Engineer: The binder covers a mostly helical surface, with an adjoining loop, on a bacterial iron-only hydrogenase system regulator.

The target sequence is: MDLRIAIVGIIVEDIKVSDKVNEVLHEYSQYIEGRMGLPKVDENVNVISIVMKAPQDEISAMTGKIGMIENVNCKAVYSRA

The starting binder, a nanobody, is: QVQLQESGGGLVQPGGSLRLSCAASGTILGKYGSGWYRQAPGKERELVASIKKSGRTTYAESVEGRFTISRDNVKNTLYLQMNSLKPEDTAMYYCRDVMAESWGQGTQVTVSS

Here is the predicted structure of the unmutated complex.
């Protein structure tokens, strides 16, 4: 199974769900190569940027799960194949 | 432990309809969000529909207008109503919830021309 590299951007606009976002990231921690978090970029906005190296199926599963959470925007930028 | 069981797949002709169901145990669906993925032969799983805690829905462009995701909180069940089915909708369909850490067995949808 081929591994992909992606930068995943996450914007959390409700601090009440921040812990759940972090729990999902922990679930996929084996695939996370690096992480930067900026709490309180604005009043109720946290920003998380991560670098993943994983099968595309796992990247899609994680980003889909995070994107299902209310007030959370999650997008991946993939390296070229 | 959260467990999800998909059902309702089958063989249909193009233009037909199916309703998929996803029964959950070990959690209440929709505490954070739920969705449906599909995996066609030789392809990666892709998210086709999601429903947030508020009930707000999103759809992949390829299925918008034809598929409807819904949640019955009394039955703790997630649904995917699939109308105007096309051969390219042929895939194994999986439900997922933010609280679930594993995939279910899925339910096969086959649209034969």
């Amino acid at each position: 199974m081929d591994l992909r590299i992606a930068i995943v951007g996450i914007i959390v606009e409700d601090i009440k769900v921040s812990d759940k976002v972090n729990e999902v990231l922990h679930e996929y921690s084996q695939y996370i190569e690096g992480r930067m978090g900026l709490p309180k970029v604005d009043e109720n906005v946290n920003v998380i940027s991560i670098v993943m190296k994983a099968p595309q199926d796992e990247i899609s599963a994680m980003t889909g799960k995070i994107g299902m959470i209310e007030n959370v925007n999650c997008k991946a930028v993939y390296s070229r194949a | 432990q959260v467990q999800l069981q998909e059902s309702g797949g089958g063989l249909v002709q193009p233009g037909g309809s199916l309703r998929l169901s996803c029964a959950a145990s070990g959690t209440i669906l929709g505490k954070y969000g739920s969705g449906w993925y599909r995996q066609a032969p030789g392809k990666e799983r892709e998210l086709v529909a999601s429903i947030k805690k508020s009930g707000r829905t999103t759809y992949a462009e390829s299925v918008e207008g034809r598929f409807t995701i819904s949640r019955d909180n009394v039955k703790n069940t997630l649904y995917l109503q699939m109308n105007s089915l096309k051969p390219e909708d042929t895939a194994m369909y999986y439900c997922r919830d933010v609280m679930a850490e594993s995939w279910g067995q899925g339910t096969q949808v086959t649209v034969s021309s």

Numbering is sequential along each chain, with no antibody scheme. Where does the binder sit?

Analyst: Its CDR2 meets the target's loop around E70, CDR3 lies against K20, E27, K65 and M68, and the framework reaches D57 and A61. All structures and binding outcomes here are computed predictions, not experimental findings. Each design is compared with the baseline, the best one so far.

Engineer: Binder G33 in CDR1 grazes target M68, and D97 in CDR3 grazes target K65. What consequence do G33M and D97S have for binding?

Analyst: Predicted binding becomes much weaker, with no reliable pose. Methionine may not fit where glycine sat, or the aspartate may support CDR3.

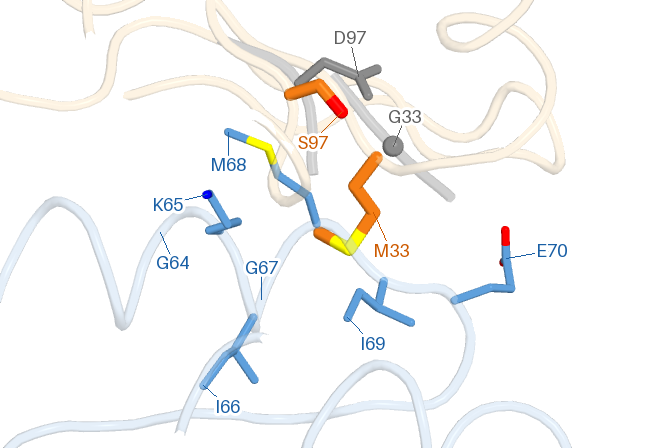
G33M and D97S laid onto the earlier pose near target K65 and M68, with old side chains gray, new ones orange and target residues blue. Each close-up shows one of several predicted models, with close polar atoms joined by dashes; the text goes by what most predictions agree on, which may be fewer bonds.

Engineer: G30 in CDR1 has no lasting contact, and E101 in CDR3 rests against the target's similarly charged E27. Claim: G30S with E101D binds better. Agree?

Analyst: Disagree; it is predicted to bind far worse. S30 stays out of contact, D101 only brushes E27 and K65, and binder R96 loses its bonds to target E27 and Y28. CDR3 may shift, though either mutation could be responsible.

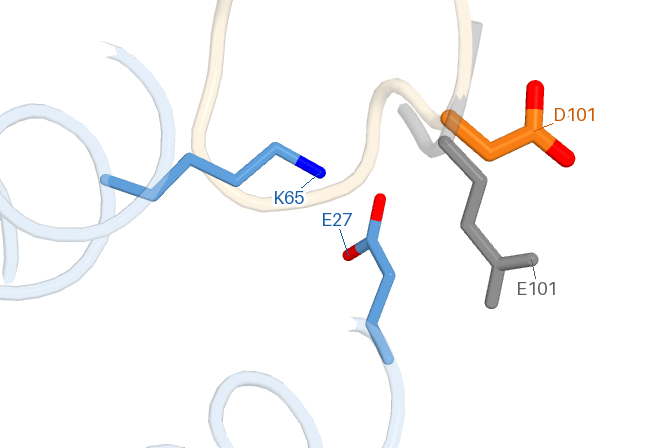
E101D with target E27 and K65.

Engineer: K52 in CDR2 hydrogen-bonds to the target's G67 backbone and lies against E70. R96 in CDR3 bonds to E27 and Y28 but sits near the positive K65. What do K52R and R96L do to affinity?

Analyst: They raise predicted affinity, and both enter the baseline. R52 keeps the lysine's contacts, L96 nestles against G64, K65 and M68, and binder S50 and W103 gain contacts with M68 and D57. Trading charge repulsion for nonpolar packing plausibly outweighs the lost salt bridge, though neither mutation is isolated.

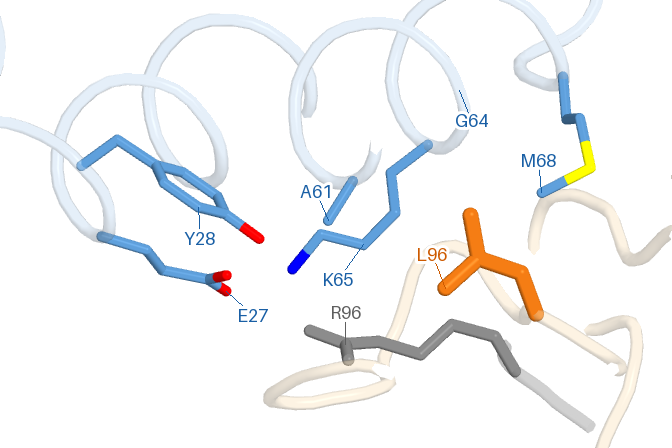
R96L with target E27, Y28, G64, K65 and M68.

Engineer: R56 in CDR2 forms a salt bridge with target E70, while D97 skims K65 and M68. How would R56Y with D97S fare?

Analyst: Likely far worse than the baseline, by prediction. Y56 makes no lasting contact, and S97 only skims K65. The lost bridge may matter, but D97S now appears in two poor designs.

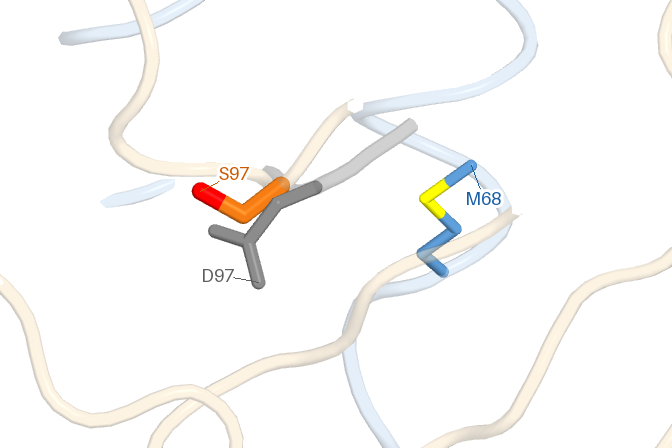
D97S with target M68.

Engineer: Y32 in CDR1 leans on target K20, and S54 in CDR2 hydrogen-bonds to E70 through backbone and side chain. Where does Y32R with S54R stand?

Analyst: Far behind in predicted binding, without a dependable pose. R32 would put a positive charge beside K20, and R54 may be too long for the serine's close bonding.

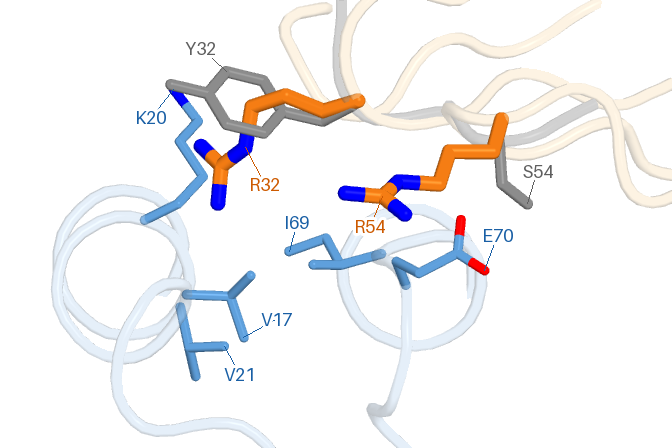
Y32R and S54R laid onto the earlier pose near target K20 and E70.

Engineer: Y32 rests on K20, and G35 in CDR1 hardly reaches target M68. What follows from Y32W with G35D?

Analyst: Modelled binding becomes much weaker, and no pose is trustworthy. Burying aspartate beside a nonpolar methionine could be costly, but this pair cannot clear the tryptophan.

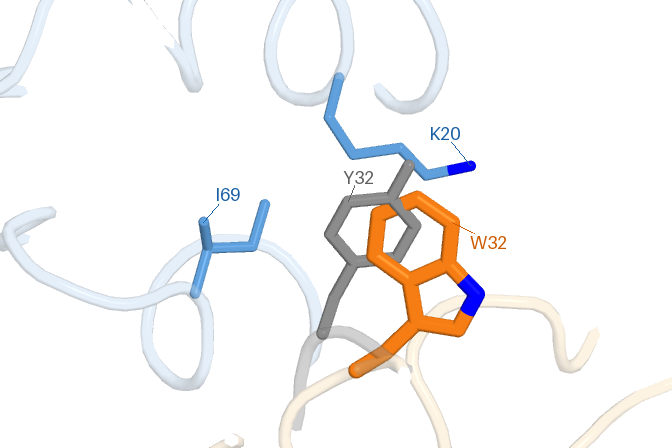
Y32W laid onto the earlier pose near target K20 and I69.

Engineer: Take G35A alone, at that glycine skirting M68. Claim: it binds better. Agree?

Analyst: Disagree; it is predicted to bind worse. A35 presses on M68, but binder S50 loses its contact there and W103 loses a hydrogen bond to target S60. Even a methyl group seems to disturb the fit.

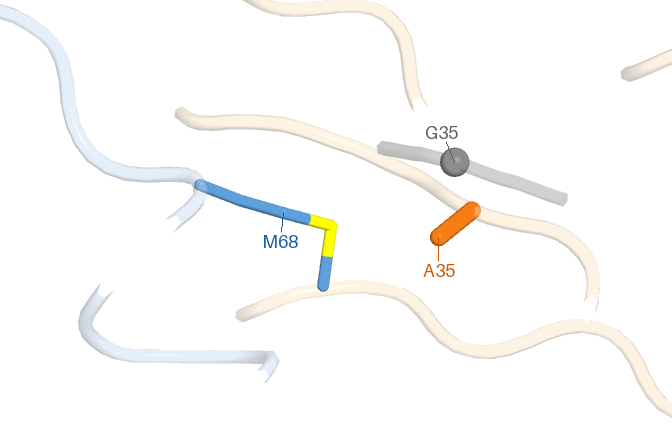
G35A with target M68.

Engineer: G35 and D97 both lightly touch M68, and D97 also K65. What does G35A with D97G do to affinity?

Analyst: It lowers predicted affinity sharply. A35 again meets M68 at the expense of S50, while G97 keeps only faint contacts. The drop exceeds that of G35A alone, so D97 seems to matter, perhaps by shaping CDR3.

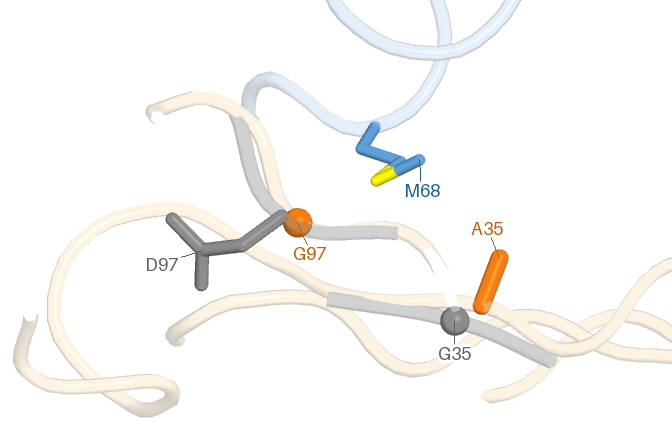
D97G and G35A with target M68.

Engineer: Y32 lies against K20. How would the binder fare with Y32W alone?

Analyst: Likely better, the predictions say, and W32 joins the baseline. It still lies on K20, and binder R52 gains contact with M68. The broader ring may cover the lysine's hydrocarbon stem better. This also points to G35D as the trouble in the earlier pair.

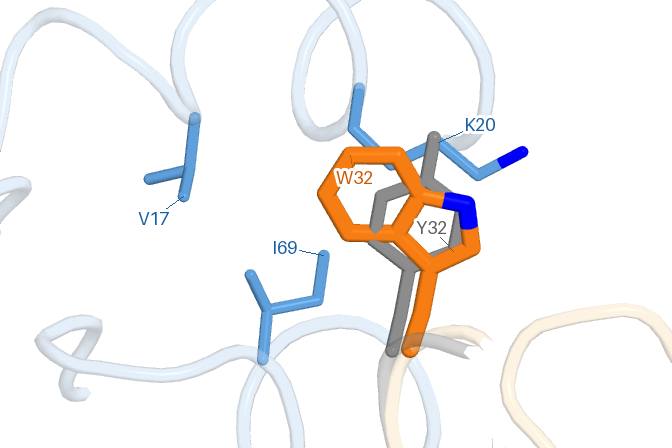
Y32W with target V17, K20 and I69.

Engineer: G33 grazes M68. R52 bonds to the backbone of target G67 and M68 and lies against M68 and E70. Where does G33A with R52E stand?

Analyst: Far behind in the predictions, with no convincing pose. Glutamate cannot donate those hydrogen bonds and would face the negative E70. Alanine may also crowd position 33.

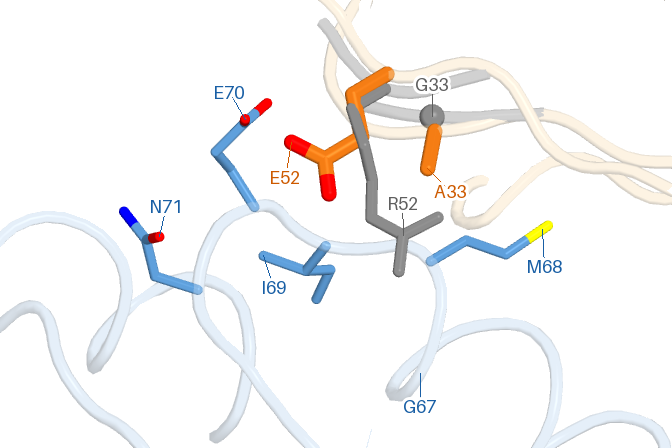
R52E and G33A laid onto the earlier pose near target G67, M68 and E70.

Engineer: S34 in CDR1 brushes M68, and R52 holds the target's backbone. What consequence does S34N with R52E have?

Analyst: Computed binding becomes much weaker. N34 still only brushes M68, while E52 sits against E70 without the backbone bonds, and binder L96 leaves G64 and M68. Both R52E designs suggest that an acid is unwelcome here.

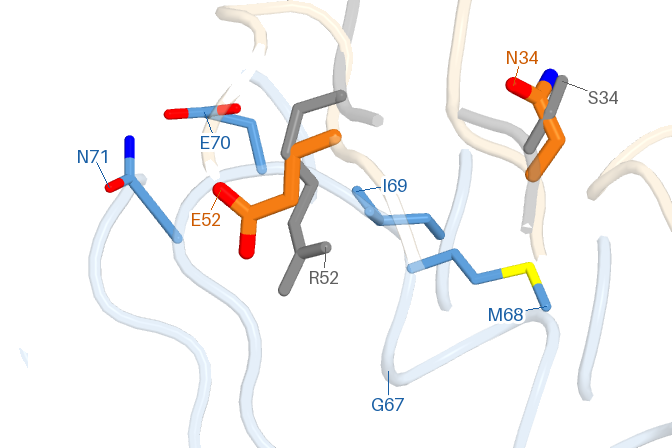
R52E and S34N with target G67, M68 and E70.

Engineer: S50 in CDR2 touches target M68, and V98 in CDR3 sits among K65, M68 and I69. Claim: S50H with V98I binds better. Agree?

Analyst: Disagree; it is expected to bind far worse. H50 bonds to the G67 backbone and I98 also reaches K20, though R52 stops packing against M68. The added contacts don't explain the loss; crowding is one possibility.

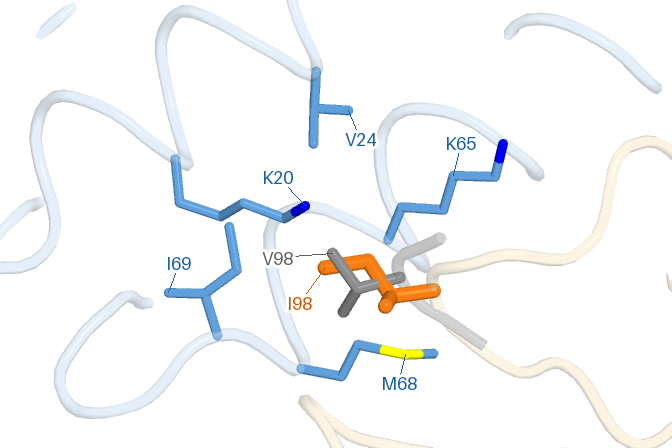
V98I with target K20, K65, M68 and I69.

Engineer: R52 bonds to the G67 and M68 backbone, while E101 now skims target Y28 and K65. What do R52K and E101D do to affinity?

Analyst: Nothing meaningful; predicted affinity holds steady, and the baseline stays. K52 keeps the G67 bond and E70 contact but loses M68, and D101 remains peripheral. Both mutations preserve charge, which may be enough here.

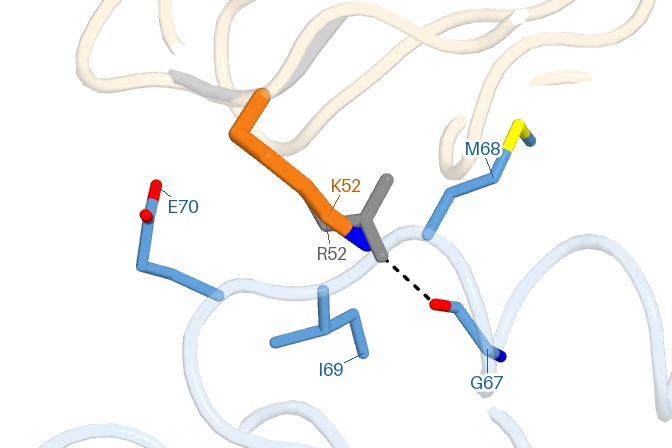
R52K with target G67, M68 and E70.

Engineer: S54 hydrogen-bonds to E70, and D97 grazes K65 and M68. How would S54R with D97N fare?

Analyst: Likely far worse, as modelled. R54 keeps the backbone bond but loses the side-chain one, and N97 just grazes K65. Binder R45 and R56 lose their salt bridges to D57 and E70. Even a similarly sized amide may not replace D97, though R54 clouds that reading.

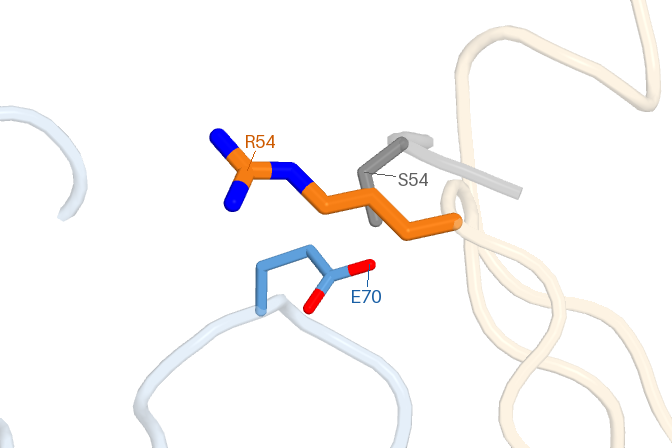
S54R with target E70.

Engineer: R52 grips the target's backbone, and S54 holds E70. Where does R52Y with S54R stand?

Analyst: Behind the baseline in predicted binding. Y52 lies against M68, I69 and E70 without backbone bonds, and R54 swaps the serine's bonds for a salt bridge to E70. Packing and charge attraction apparently do not repay the lost hydrogen bonds.

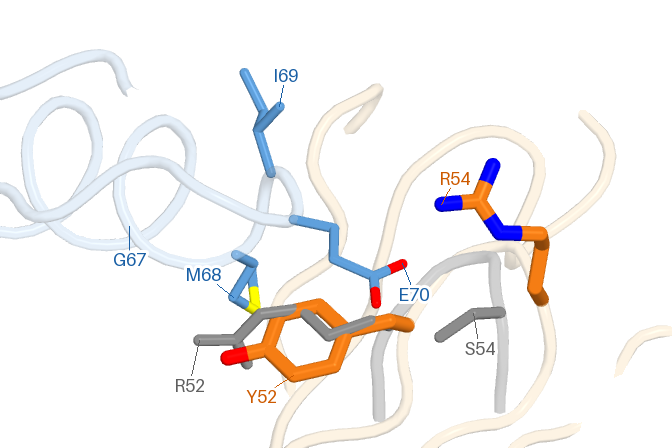
R52Y and S54R with target G67, M68, I69 and E70.

Engineer: R56 pairs with E70, and L96 sits against G64, K65 and M68. What follows from R56E with L96W?

Analyst: Predicted binding becomes stronger, and both enter the baseline. W96 bonds to the target's A61 backbone and lies against A61 and K65, while binder Y37 gains contacts with S60 and W103 gives up some of its own. E56 faces a like charge in E70, so the tryptophan is the likelier source of the gain, though the pair is not separated.

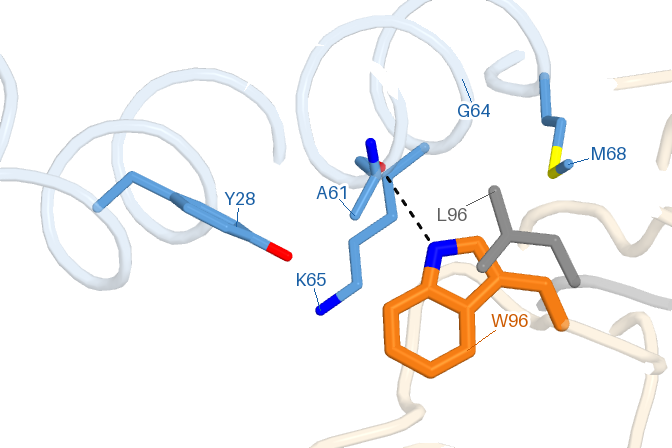
L96W with target A61, G64, K65 and M68.

Engineer: R52 now bonds to the backbone of target G67, I69 and V72, and the backbone of A100 in CDR3 bonds to K65. Claim: R52K with A100G binds better. Agree?

Analyst: Disagree; it is predicted to bind far worse, with no reliable pose. Glycine may loosen CDR3. Lysine was tolerated earlier, but may be unable to reproduce the arginine's now wider set of bonds.

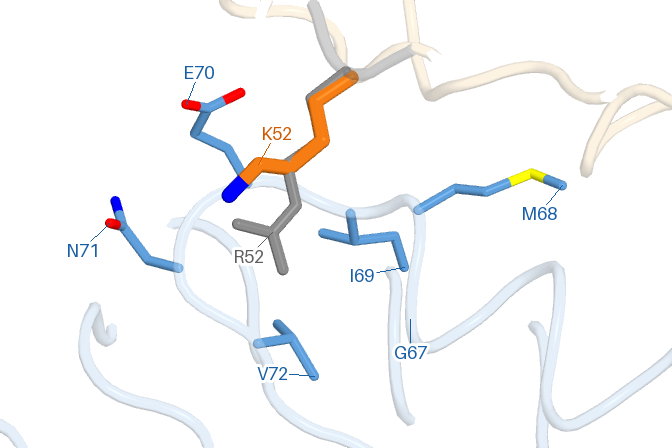
R52K laid onto the earlier pose near target G67, I69, E70 and V72.

Engineer: Which design is best overall?

Analyst: The one carrying Y32W, K52R, R56E and R96W relative to the start. It is predicted to bind far better than the starting binder, with a confidently modelled interface.

Its sequence is: QVQLQESGGGLVQPGGSLRLSCAASGTILGKWGSGWYRQAPGKERELVASIRKSGETTYAESVEGRFTISRDNVKNTLYLQMNSLKPEDTAMYYCWDVMAESWGQGTQVTVSS

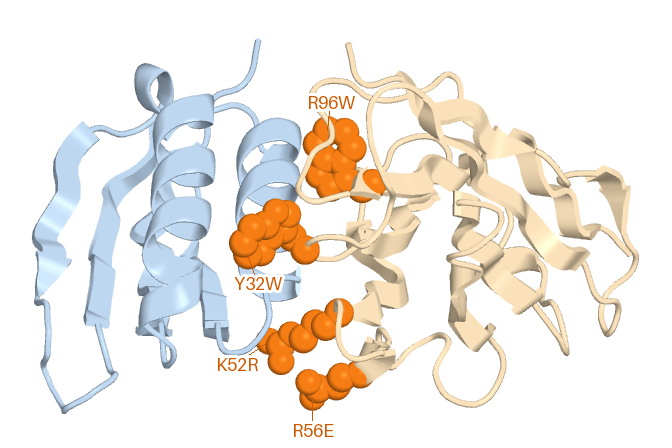
The whole final complex, with the target pale blue, the binder pale orange and the side chains that differ from the start as orange spheres.

Engineer: What does this target want from a binder?

Analyst: The predictions favor tryptophan at binder position 32 against target K20, and a large, uncharged side chain at 96 against A61 and K65. Along the target's loop, they favor a positive hydrogen-bond donor at 52, arginine in the best design, and a small serine at 54 for E70. A salt bridge from 56 appears dispensable. The binder's V98 and A100 also hold K65, while its framework Y37, E44, R45 and W103 cover the target's helix from Q56 to A61.

They favor keeping G35, and probably G33 and D97, although these make little direct contact. The things to avoid are an acid at 52, arginine at 54, and enlarging 50 and 98 together. Most of that evidence comes from paired mutations, so it is firmest for W32 and G35, each changed alone.